User: The target is the mRNA interferase toxin RelE: MTYSLEFDRRALKEWNKLGDTLRQQFKKKLAEVLENPRIEANRLRQLPDCYKLKLRSAGYRLIYQVLDQEVVVFVVAIGKREREAAYQDAQDRISQQPADSLNLP

The starting nanobody is: EVQLVESGGGVVQPGRSLRLSCAASGFTIRHSAMHWVRQAPGKGLEWIGNIRPLSRTYYNPSLKSLVTISRDDSTNTLYLQMNSLRAEDTAIYYCARGPKLQFPLEYLFDSWGKGTLVTVSS

Structure prediction before any mutation:
Amino acid sequence: MTYSLEFDRRALKEWNKLGDTLRQQFKKKLAEVLENPRIEANRLRQLPDCYKLKLRSAGYRLIYQVLDQEVVVFVVAIGKREREAAYQDAQDRISQQPADSLNLP
Amino acid sequence: EVQLVESGGGVVQPGRSLRLSCAASGFTIRHSAMHWVRQAPGKGLEWIGNIRPLSRTYYNPSLKSLVTISRDDSTNTLYLQMNSLRAEDTAIYYCARGPKLQFPLEYLFDSWGKGTLVTVSS
Repeated sequence: MTYSLEFDRRALKEWNKLGDTLRQQFKKKLAEVLENPRIEANRLRQLPDCYKLKLRSAGYRLIYQVLDQEVVVFVVAIGKREREAAYQDAQDRISQQPADSLNLP
Repeated sequence: EVQLVESGGGVVQPGRSLRLSCAASGFTIRHSAMHWVRQAPGKGLEWIGNIRPLSRTYYNPSLKSLVTISRDDSTNTLYLQMNSLRAEDTAIYYCARGPKLQFPLEYLFDSWGKGTLVTVSS
């Protein structure tokens, strides 16, 4: 089952700030994730259904949440690995994501 | 077989509203990025906006206040509501399906409708 891709609005802003090289590296990894999104080795223990992708040479992480009912991989945060910025942003955004932010017209 | 059929076009007076429909078959629009695109006479394609999974909508900033995109999952139908129509809104309006892997600011389309003509004329 191939999942569709969506972005938290704040993660979309972070995505748009990436350089083209970083976007292409993430695109390659995300293409694989959409075919098999639940990779146990990348699971985040304290964020239900959340996983990380790393660009080790660039020091960037992308956090996504798997929404099985919607068949969506939902990108929650993107950031540099230092100080766990992406993880903290994902934690905050998931705790603040009301249904209406997902249902905006 | 994937099919997209637009309807609801015609001649309307300036200042009026019009709702276009796009009936989809062969796939479930709820799980796809669905787009409206238009082409005015002698011009290139202009992206109007889309509705994506999770009912996320994105609009061309120049049209944002004039249009609304919605869908009805029970009838597998995409809608475009256009308000305060102007002569410059005269165009062929198309619905299109994006691929499942469609990144922000990359508008690729793998299926298109035949279009419906909207003429705004006094």

Reply: All structures and binding effects here, however plausible, are computed predictions rather than measurements.

User: The first round changes the binder's leucine 54 to phenylalanine, arginine 56 to tryptophan and leucine 101 to tryptophan, numbering each chain sequentially. What happens?

Reply: Leu54 rests on the target's Leu67, Glu70, Val72 and Phe74, Arg56 on its Glu6 and Phe7 backbone, and Leu101 on its Ala31 and Leu34. The variant comes out behind in the prediction. No reliable binding arrangement emerges, perhaps because the three rings add too much bulk.

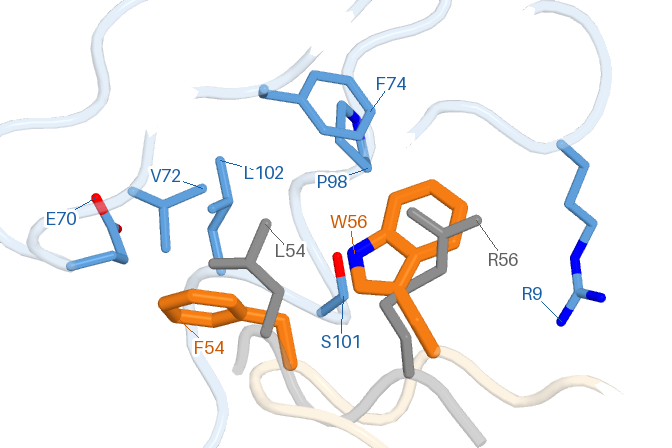
Arginine 56 to tryptophan and leucine 54 to phenylalanine, old side chains gray and new orange, with target residues including Arg9 and Phe74 blue. Here and below, any dashes link polar atoms that lie close in one sampled model; the text goes by what most predictions agree on, which may be fewer bonds.

User: What about proline 53 to arginine?

Reply: Pro53 grazes the target's Ser4, Glu6 and Val72. The mutation is predicted to destabilize the complex. Arginine packs against all three and hydrogen-bonds to target Glu6 and Glu70, but the binder's His31 loses its bonds to Ser4 and Glu70, possibly offsetting that gain.

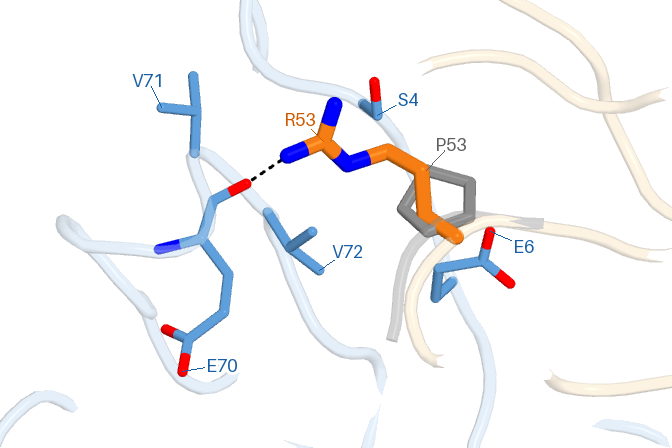
Proline 53 to arginine, with target Ser4, Glu6 and Glu70.

User: And leucine 54 to isoleucine, threonine 57 to tryptophan and leucine 101 to tryptophan?

Reply: The leucines occupy their largely hydrophobic patches, while Thr57 has no lasting contact. This combination falls behind in the prediction. Ile54 leaves the target's Leu67 and Val72, Trp57 reaches its Leu104 and Pro105, and Trp101 keeps leucine's partners. Isoleucine's branching may fit poorly, though its effect is not isolated.

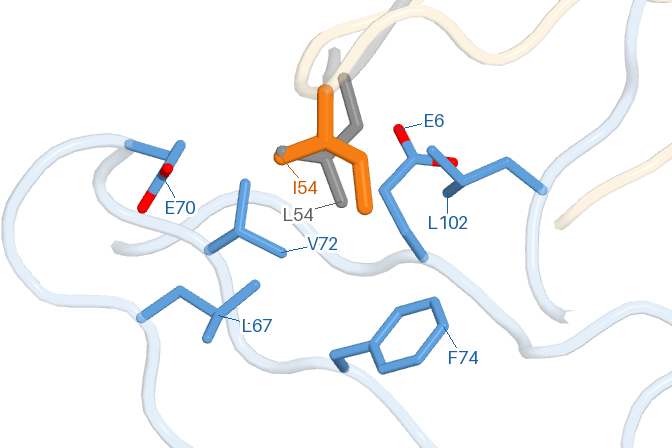
Leucine 54 to isoleucine, with target Leu67, Val72 and Phe74.

User: What does tyrosine 59 to asparagine do?

Reply: Tyr59 does not engage the target. Predicted stability is about the same, so the starting design remains the parent sequence. Asn59 also finds no partner, which probably explains the tolerance.

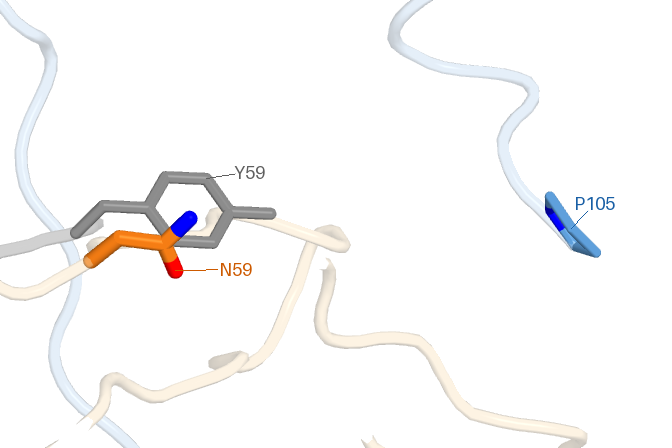
Tyrosine 59 to asparagine, with target Pro105.

User: How about histidine 31 to threonine with lysine 100 to asparagine?

Reply: His31 hydrogen-bonds to the target's Ser4 and Glu70, and Lys100 to its Thr2. The pair comes out level in the prediction and is not kept. Thr31 retains only the Ser4 bond, while Asn100 bonds to Ser4 instead of Thr2, suggesting these polar contacts are replaceable.

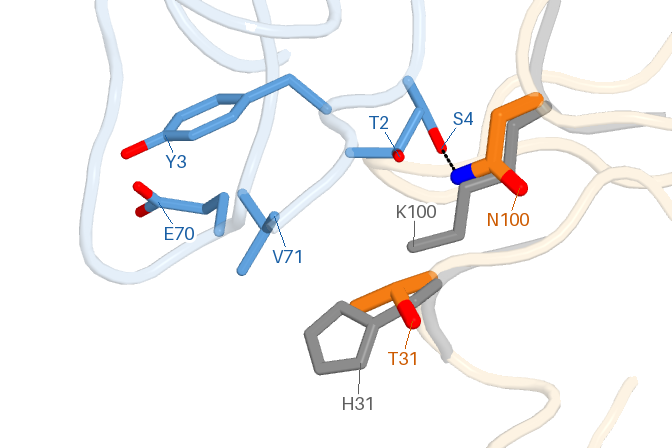
Lysine 100 to asparagine and histidine 31 to threonine, with target Thr2, Ser4 and Glu70.

User: And serine 55 to alanine, lysine 100 to proline and leucine 101 to tyrosine?

Reply: Ser55 has no steady partner, Lys100 meets the target's Thr2, and Leu101 its Ala31 and Leu34. These mutations are predicted to destabilize the complex. The binder cannot be placed confidently; proline may distort the CDR3 loop, or tyrosine may crowd the target's helix.

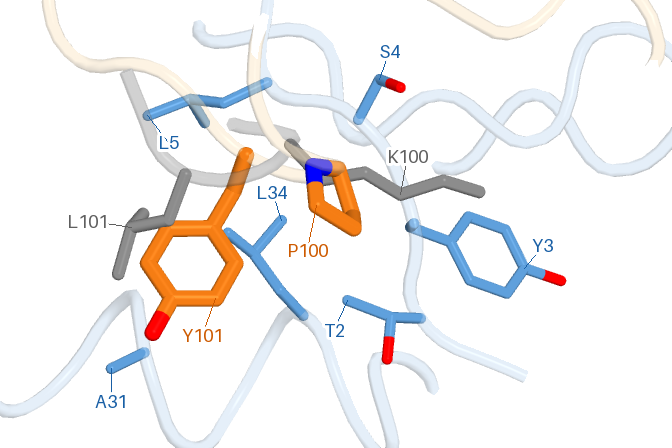
Lysine 100 to proline and leucine 101 to tyrosine, with target Thr2, Ala31 and Leu34.

User: What about arginine 56 to phenylalanine with leucine 105 to glutamate?

Reply: Arg56 bonds to the target's Phe7 backbone but sits near its positive Arg9, while Leu105 just brushes its Asn16. The pair comes out ahead in the prediction and becomes the parent sequence. Phe56 lies against target Glu6 and Phe74, and Glu105 hydrogen-bonds to target Trp15 and forms a salt bridge with Lys27. Removing repulsion and pairing opposite charges may both help.

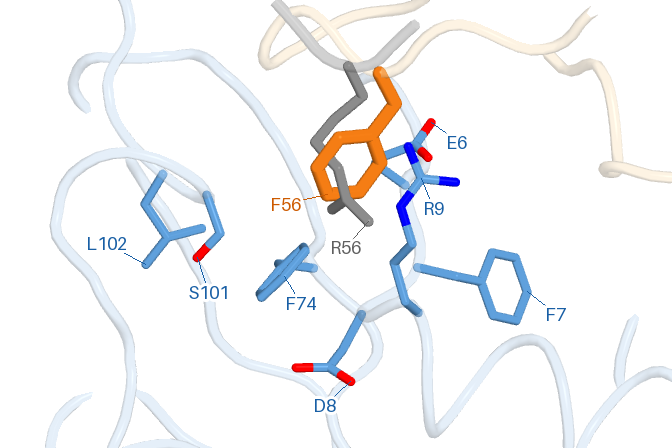
Arginine 56 to phenylalanine, with target Glu6, Arg9 and Phe74.

User: Next, histidine 31 to threonine, proline 53 to glutamine and tyrosine 58 to aspartate?

Reply: His31 bonds to the target's Ser4 and Glu70, Pro53 touches its Ser4, and Tyr58 covers its Arg9 and Leu12. The prediction puts this variant behind. Gln53 takes over His31's partners, but Thr31 and Asp58 hold nothing. Losing the tyrosine ring is a plausible cost.

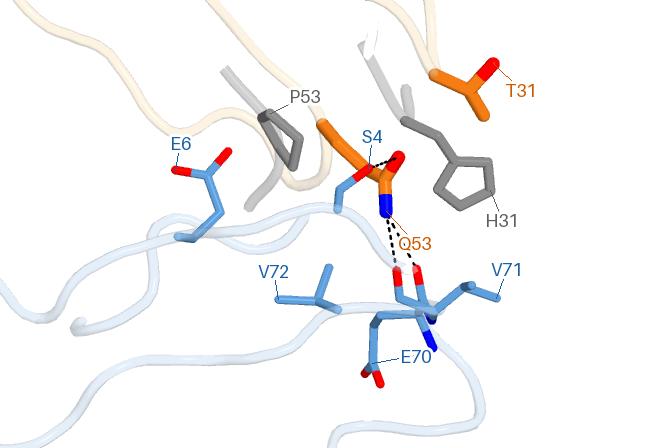
Proline 53 to glutamine and histidine 31 to threonine, with target Ser4 and Glu70.

User: And serine 55 to glycine?

Reply: Ser55 skims the target's Asn103. The prediction is essentially unchanged, and the parent sequence stays. Glycine makes no steady contact, so the serine side chain seems to contribute little.

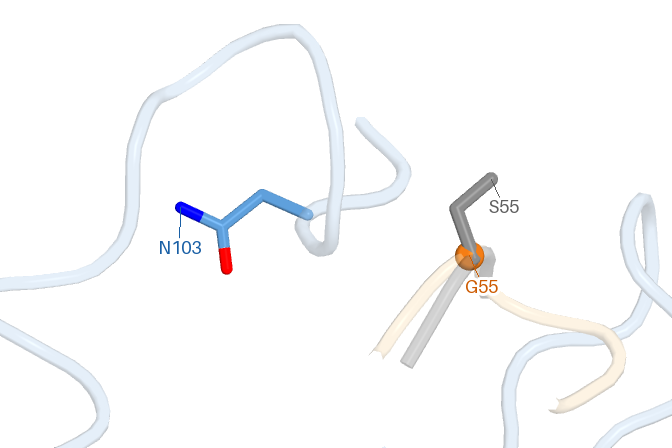
Serine 55 to glycine, with target Asn103.

User: What does leucine 108 to asparagine do?

Reply: Leu108 has no persistent contact with the target. The mutation is predicted to stabilize the complex and joins the parent sequence. Asn108 has none either, and the binder's His31 and Pro104 lose hold of target Glu70 and Trp15 respectively, so the contacts do not explain the gain.

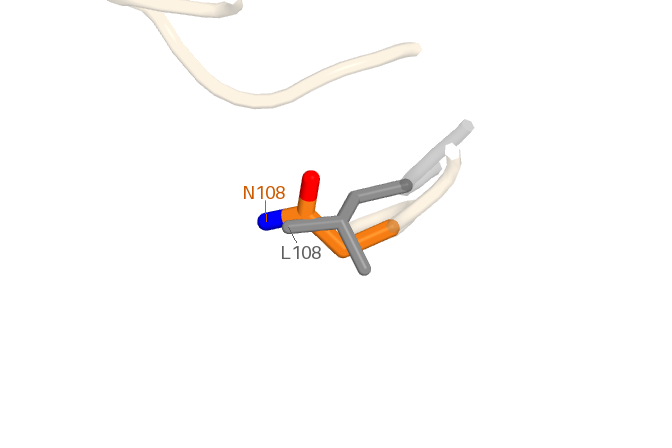
Leucine 108 to asparagine, with no target residue close enough to draw.

User: How about phenylalanine 56 to tryptophan?

Reply: Phe56 now sits against the target's Glu6, Arg9 and Phe74. Tryptophan comes out far behind in the prediction. It keeps Phe74 but otherwise shifts onto target Phe7, Asp8 and Leu104, suggesting the larger ring cannot fit the same space.

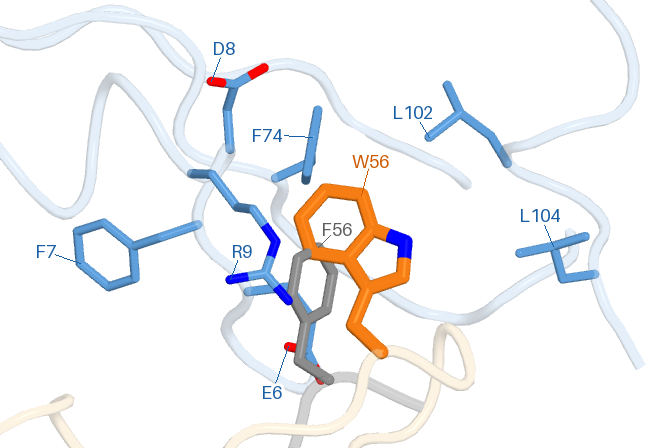
Phenylalanine 56 to tryptophan, with target Phe7, Asp8 and Phe74.

User: And proline 53 to arginine with tyrosine 107 to methionine?

Reply: Pro53 touches the target's Ser4, and Tyr107 has no partner. This round is predicted to be about neutral and is not carried forward. Met107 stays unengaged, while Arg53 reaches target Glu6, Glu70 and Val72. Losses elsewhere, including Glu105's salt bridge to target Arg23, may cancel the benefit.

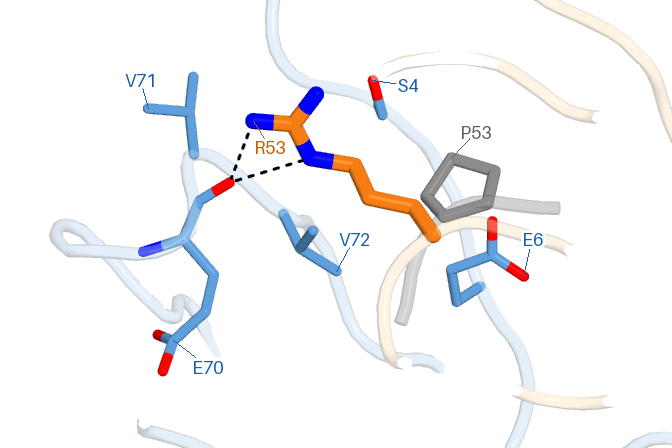
Proline 53 to arginine, with target Glu6, Glu70 and Val72.

User: What about serine 55 to arginine with tyrosine 58 to methionine?

Reply: Ser55 grazes the target's Asn103, and Tyr58 leans on its Leu12. The pair is predicted to destabilize the complex. Arg55 settles against Asn103, but Met58 hardly reaches Leu12, again hinting that the ring matters.

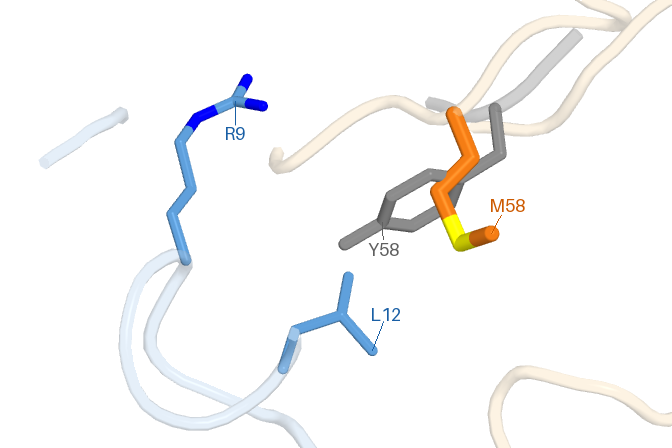
Tyrosine 58 to methionine, with target Arg9 and Leu12.

User: And proline 53 to arginine, glutamate 105 to glycine and tyrosine 107 to proline?

Reply: Pro53 meets the target's Ser4, Glu105 holds its Trp15, Arg23 and Lys27, and Tyr107 is unengaged. The variant lands far behind in the prediction. Arg53 makes its earlier contacts, but Gly105 and Pro107 make none. Losing the salt bridges is a likely cause, though glycine and proline could also reshape the loop.

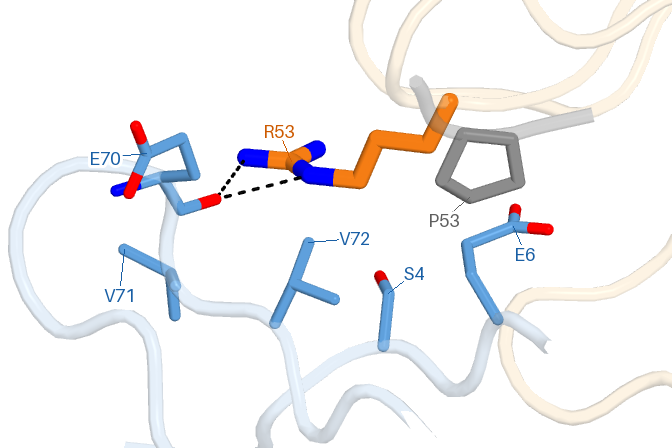
Proline 53 to arginine, with target Ser4, Glu6 and Val72.

User: What does serine 55 to glycine do in the current parent sequence?

Reply: Ser55 still only brushes the target's Asn103. Predicted stability hardly moves, so serine stays. Glycine again has no steady partner, consistent with a marginal position.

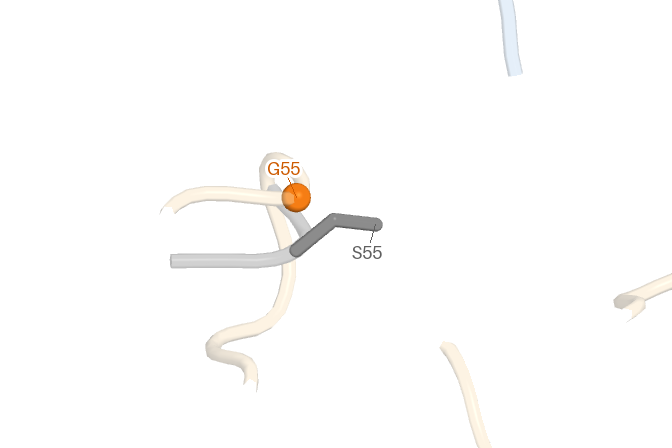
Serine 55 to glycine, with no target residue near enough to show.

User: How about serine 32 to alanine with phenylalanine 56 to arginine?

Reply: Ser32 lacks a partner, while Phe56 contacts the target's Glu6, Arg9 and Phe74. The pair comes out behind in the prediction. Ala32 holds nothing, and Arg56 regains its bond to target Phe7 but again sits near Arg9. Repulsion is the likely cost, suggesting phenylalanine contributes to the earlier gain.

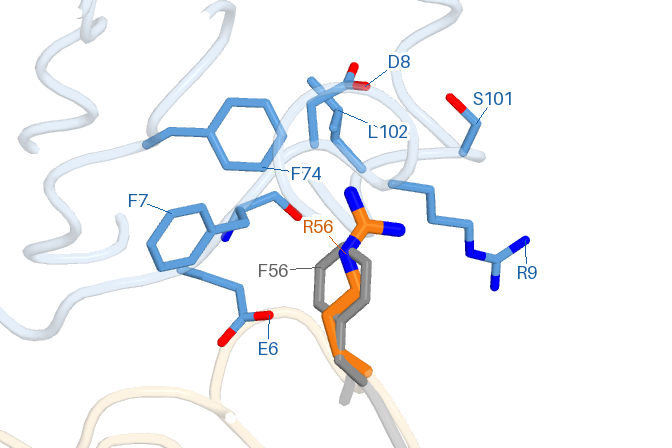
Phenylalanine 56 to arginine, with target Phe7, Arg9 and Phe74.

User: Next, leucine 54 to lysine, phenylalanine 56 to serine and leucine 101 to isoleucine?

Reply: Leu54 and Phe56 cover the patch around the target's Phe74, and Leu101 its Leu5, Ala31 and Leu34. Together, the mutations are predicted to destabilize the complex severely. Lys54 brings charge against target Leu67, Val72 and Phe74, Ser56 loses contact, and Ile101 trades target Leu5 and Ala31 for Thr2. Each could erode hydrophobic packing.

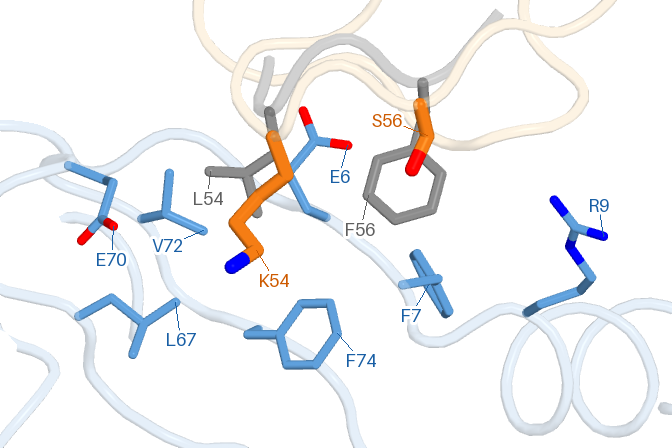
Leucine 54 to lysine and phenylalanine 56 to serine, with target Leu67, Val72 and Phe74.

User: And leucine 54 to glutamate?

Reply: Leu54 nestles among the target's Leu67, Glu70, Val72 and Phe74. Glutamate comes out far behind in the prediction. It touches only Glu70, itself negative, so lost hydrophobic packing and an ill-placed charge probably account for the drop.

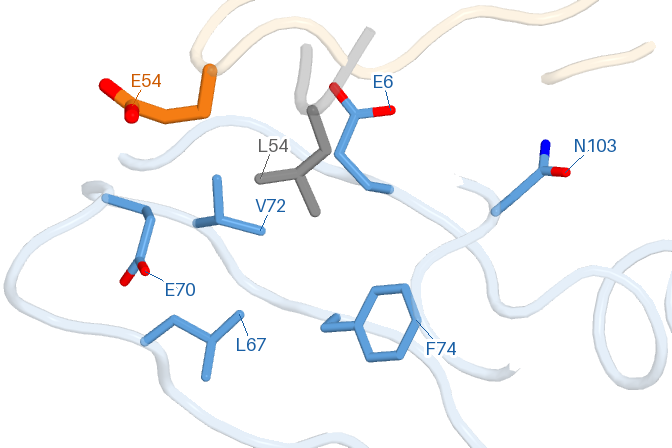
Leucine 54 to glutamate, with target Leu67, Glu70 and Phe74.

User: What about alanine 33 to proline, proline 53 to arginine and serine 55 to glycine?

Reply: Ala33 has no partner, Pro53 touches the target's Ser4, and Ser55 grazes its Asn103. The combination is predicted to stabilize the complex and becomes the parent sequence. Arg53 hydrogen-bonds to target Ser4, Glu6 and Glu70 and rests on Val72, Gly55 skims target Pro105, and Pro33 stays unengaged. Neither Arg53 nor Gly55 brings a gain in earlier rounds, so Pro33 or the combination may favor a better loop shape.

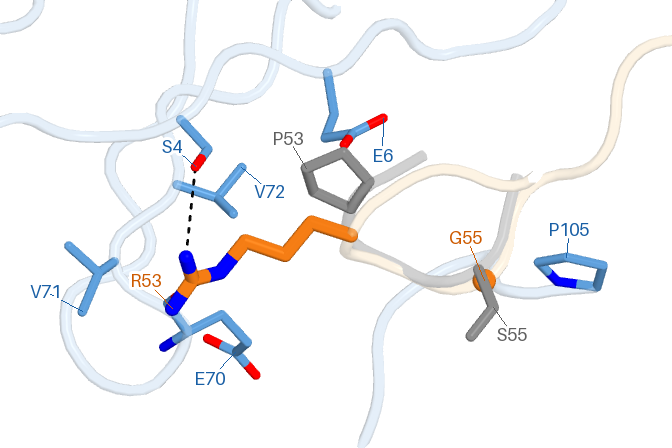
Proline 53 to arginine and serine 55 to glycine, with target Ser4, Glu70 and Pro105.

User: Which design is best overall?

Reply: That latest parent sequence, carrying Pro33, Arg53, Gly55, Phe56, Glu105 and Asn108, comes out far ahead of the start in the prediction, with a confidently modelled interface: EVQLVESGGGVVQPGRSLRLSCAASGFTIRHSPMHWVRQAPGKGLEWIGNIRRLGFTYYNPSLKSLVTISRDDSTNTLYLQMNSLRAEDTAIYYCARGPKLQFPEEYNFDSWGKGTLVTVSS

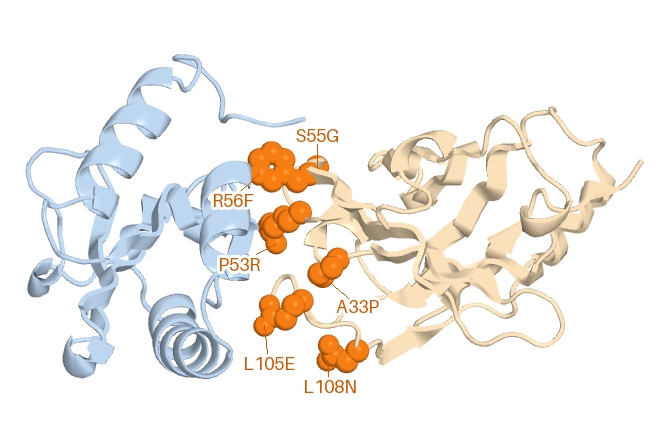
The whole final complex, target pale blue and binder pale orange, with side chains that differ from the start as orange spheres.

User: What does this target want from a binder?

Reply: The predictions favor hydrophobic side chains of fitting size in CDR2: leucine at 54 against the target's Val72 and Phe74, phenylalanine at 56 beside it, and probably tyrosine at 58 over its Leu12. The binder's Arg52, never varied, pairs with target Glu6. Arg53 adds hydrogen bonds but comes out ahead only alongside Pro33 and Gly55.

In CDR3, the favored design sets Leu101, Phe103 and Pro104 against the target's nonpolar Leu5, Leu12, Trp15, Leu30 and Leu34, although positions 103 and 104 are never varied. Acidic residues suit the neighboring positive charges, with Glu105 bridging to target Arg23 and Lys27, and Glu106 to Lys27.

The predictions argue against charge at 54 and tryptophan at 56. With less certainty, because the mutations come in groups, they also disfavor arginine or serine at 56, replacing Tyr58 or Leu101, removing the acid at 105, and adding prolines to CDR3.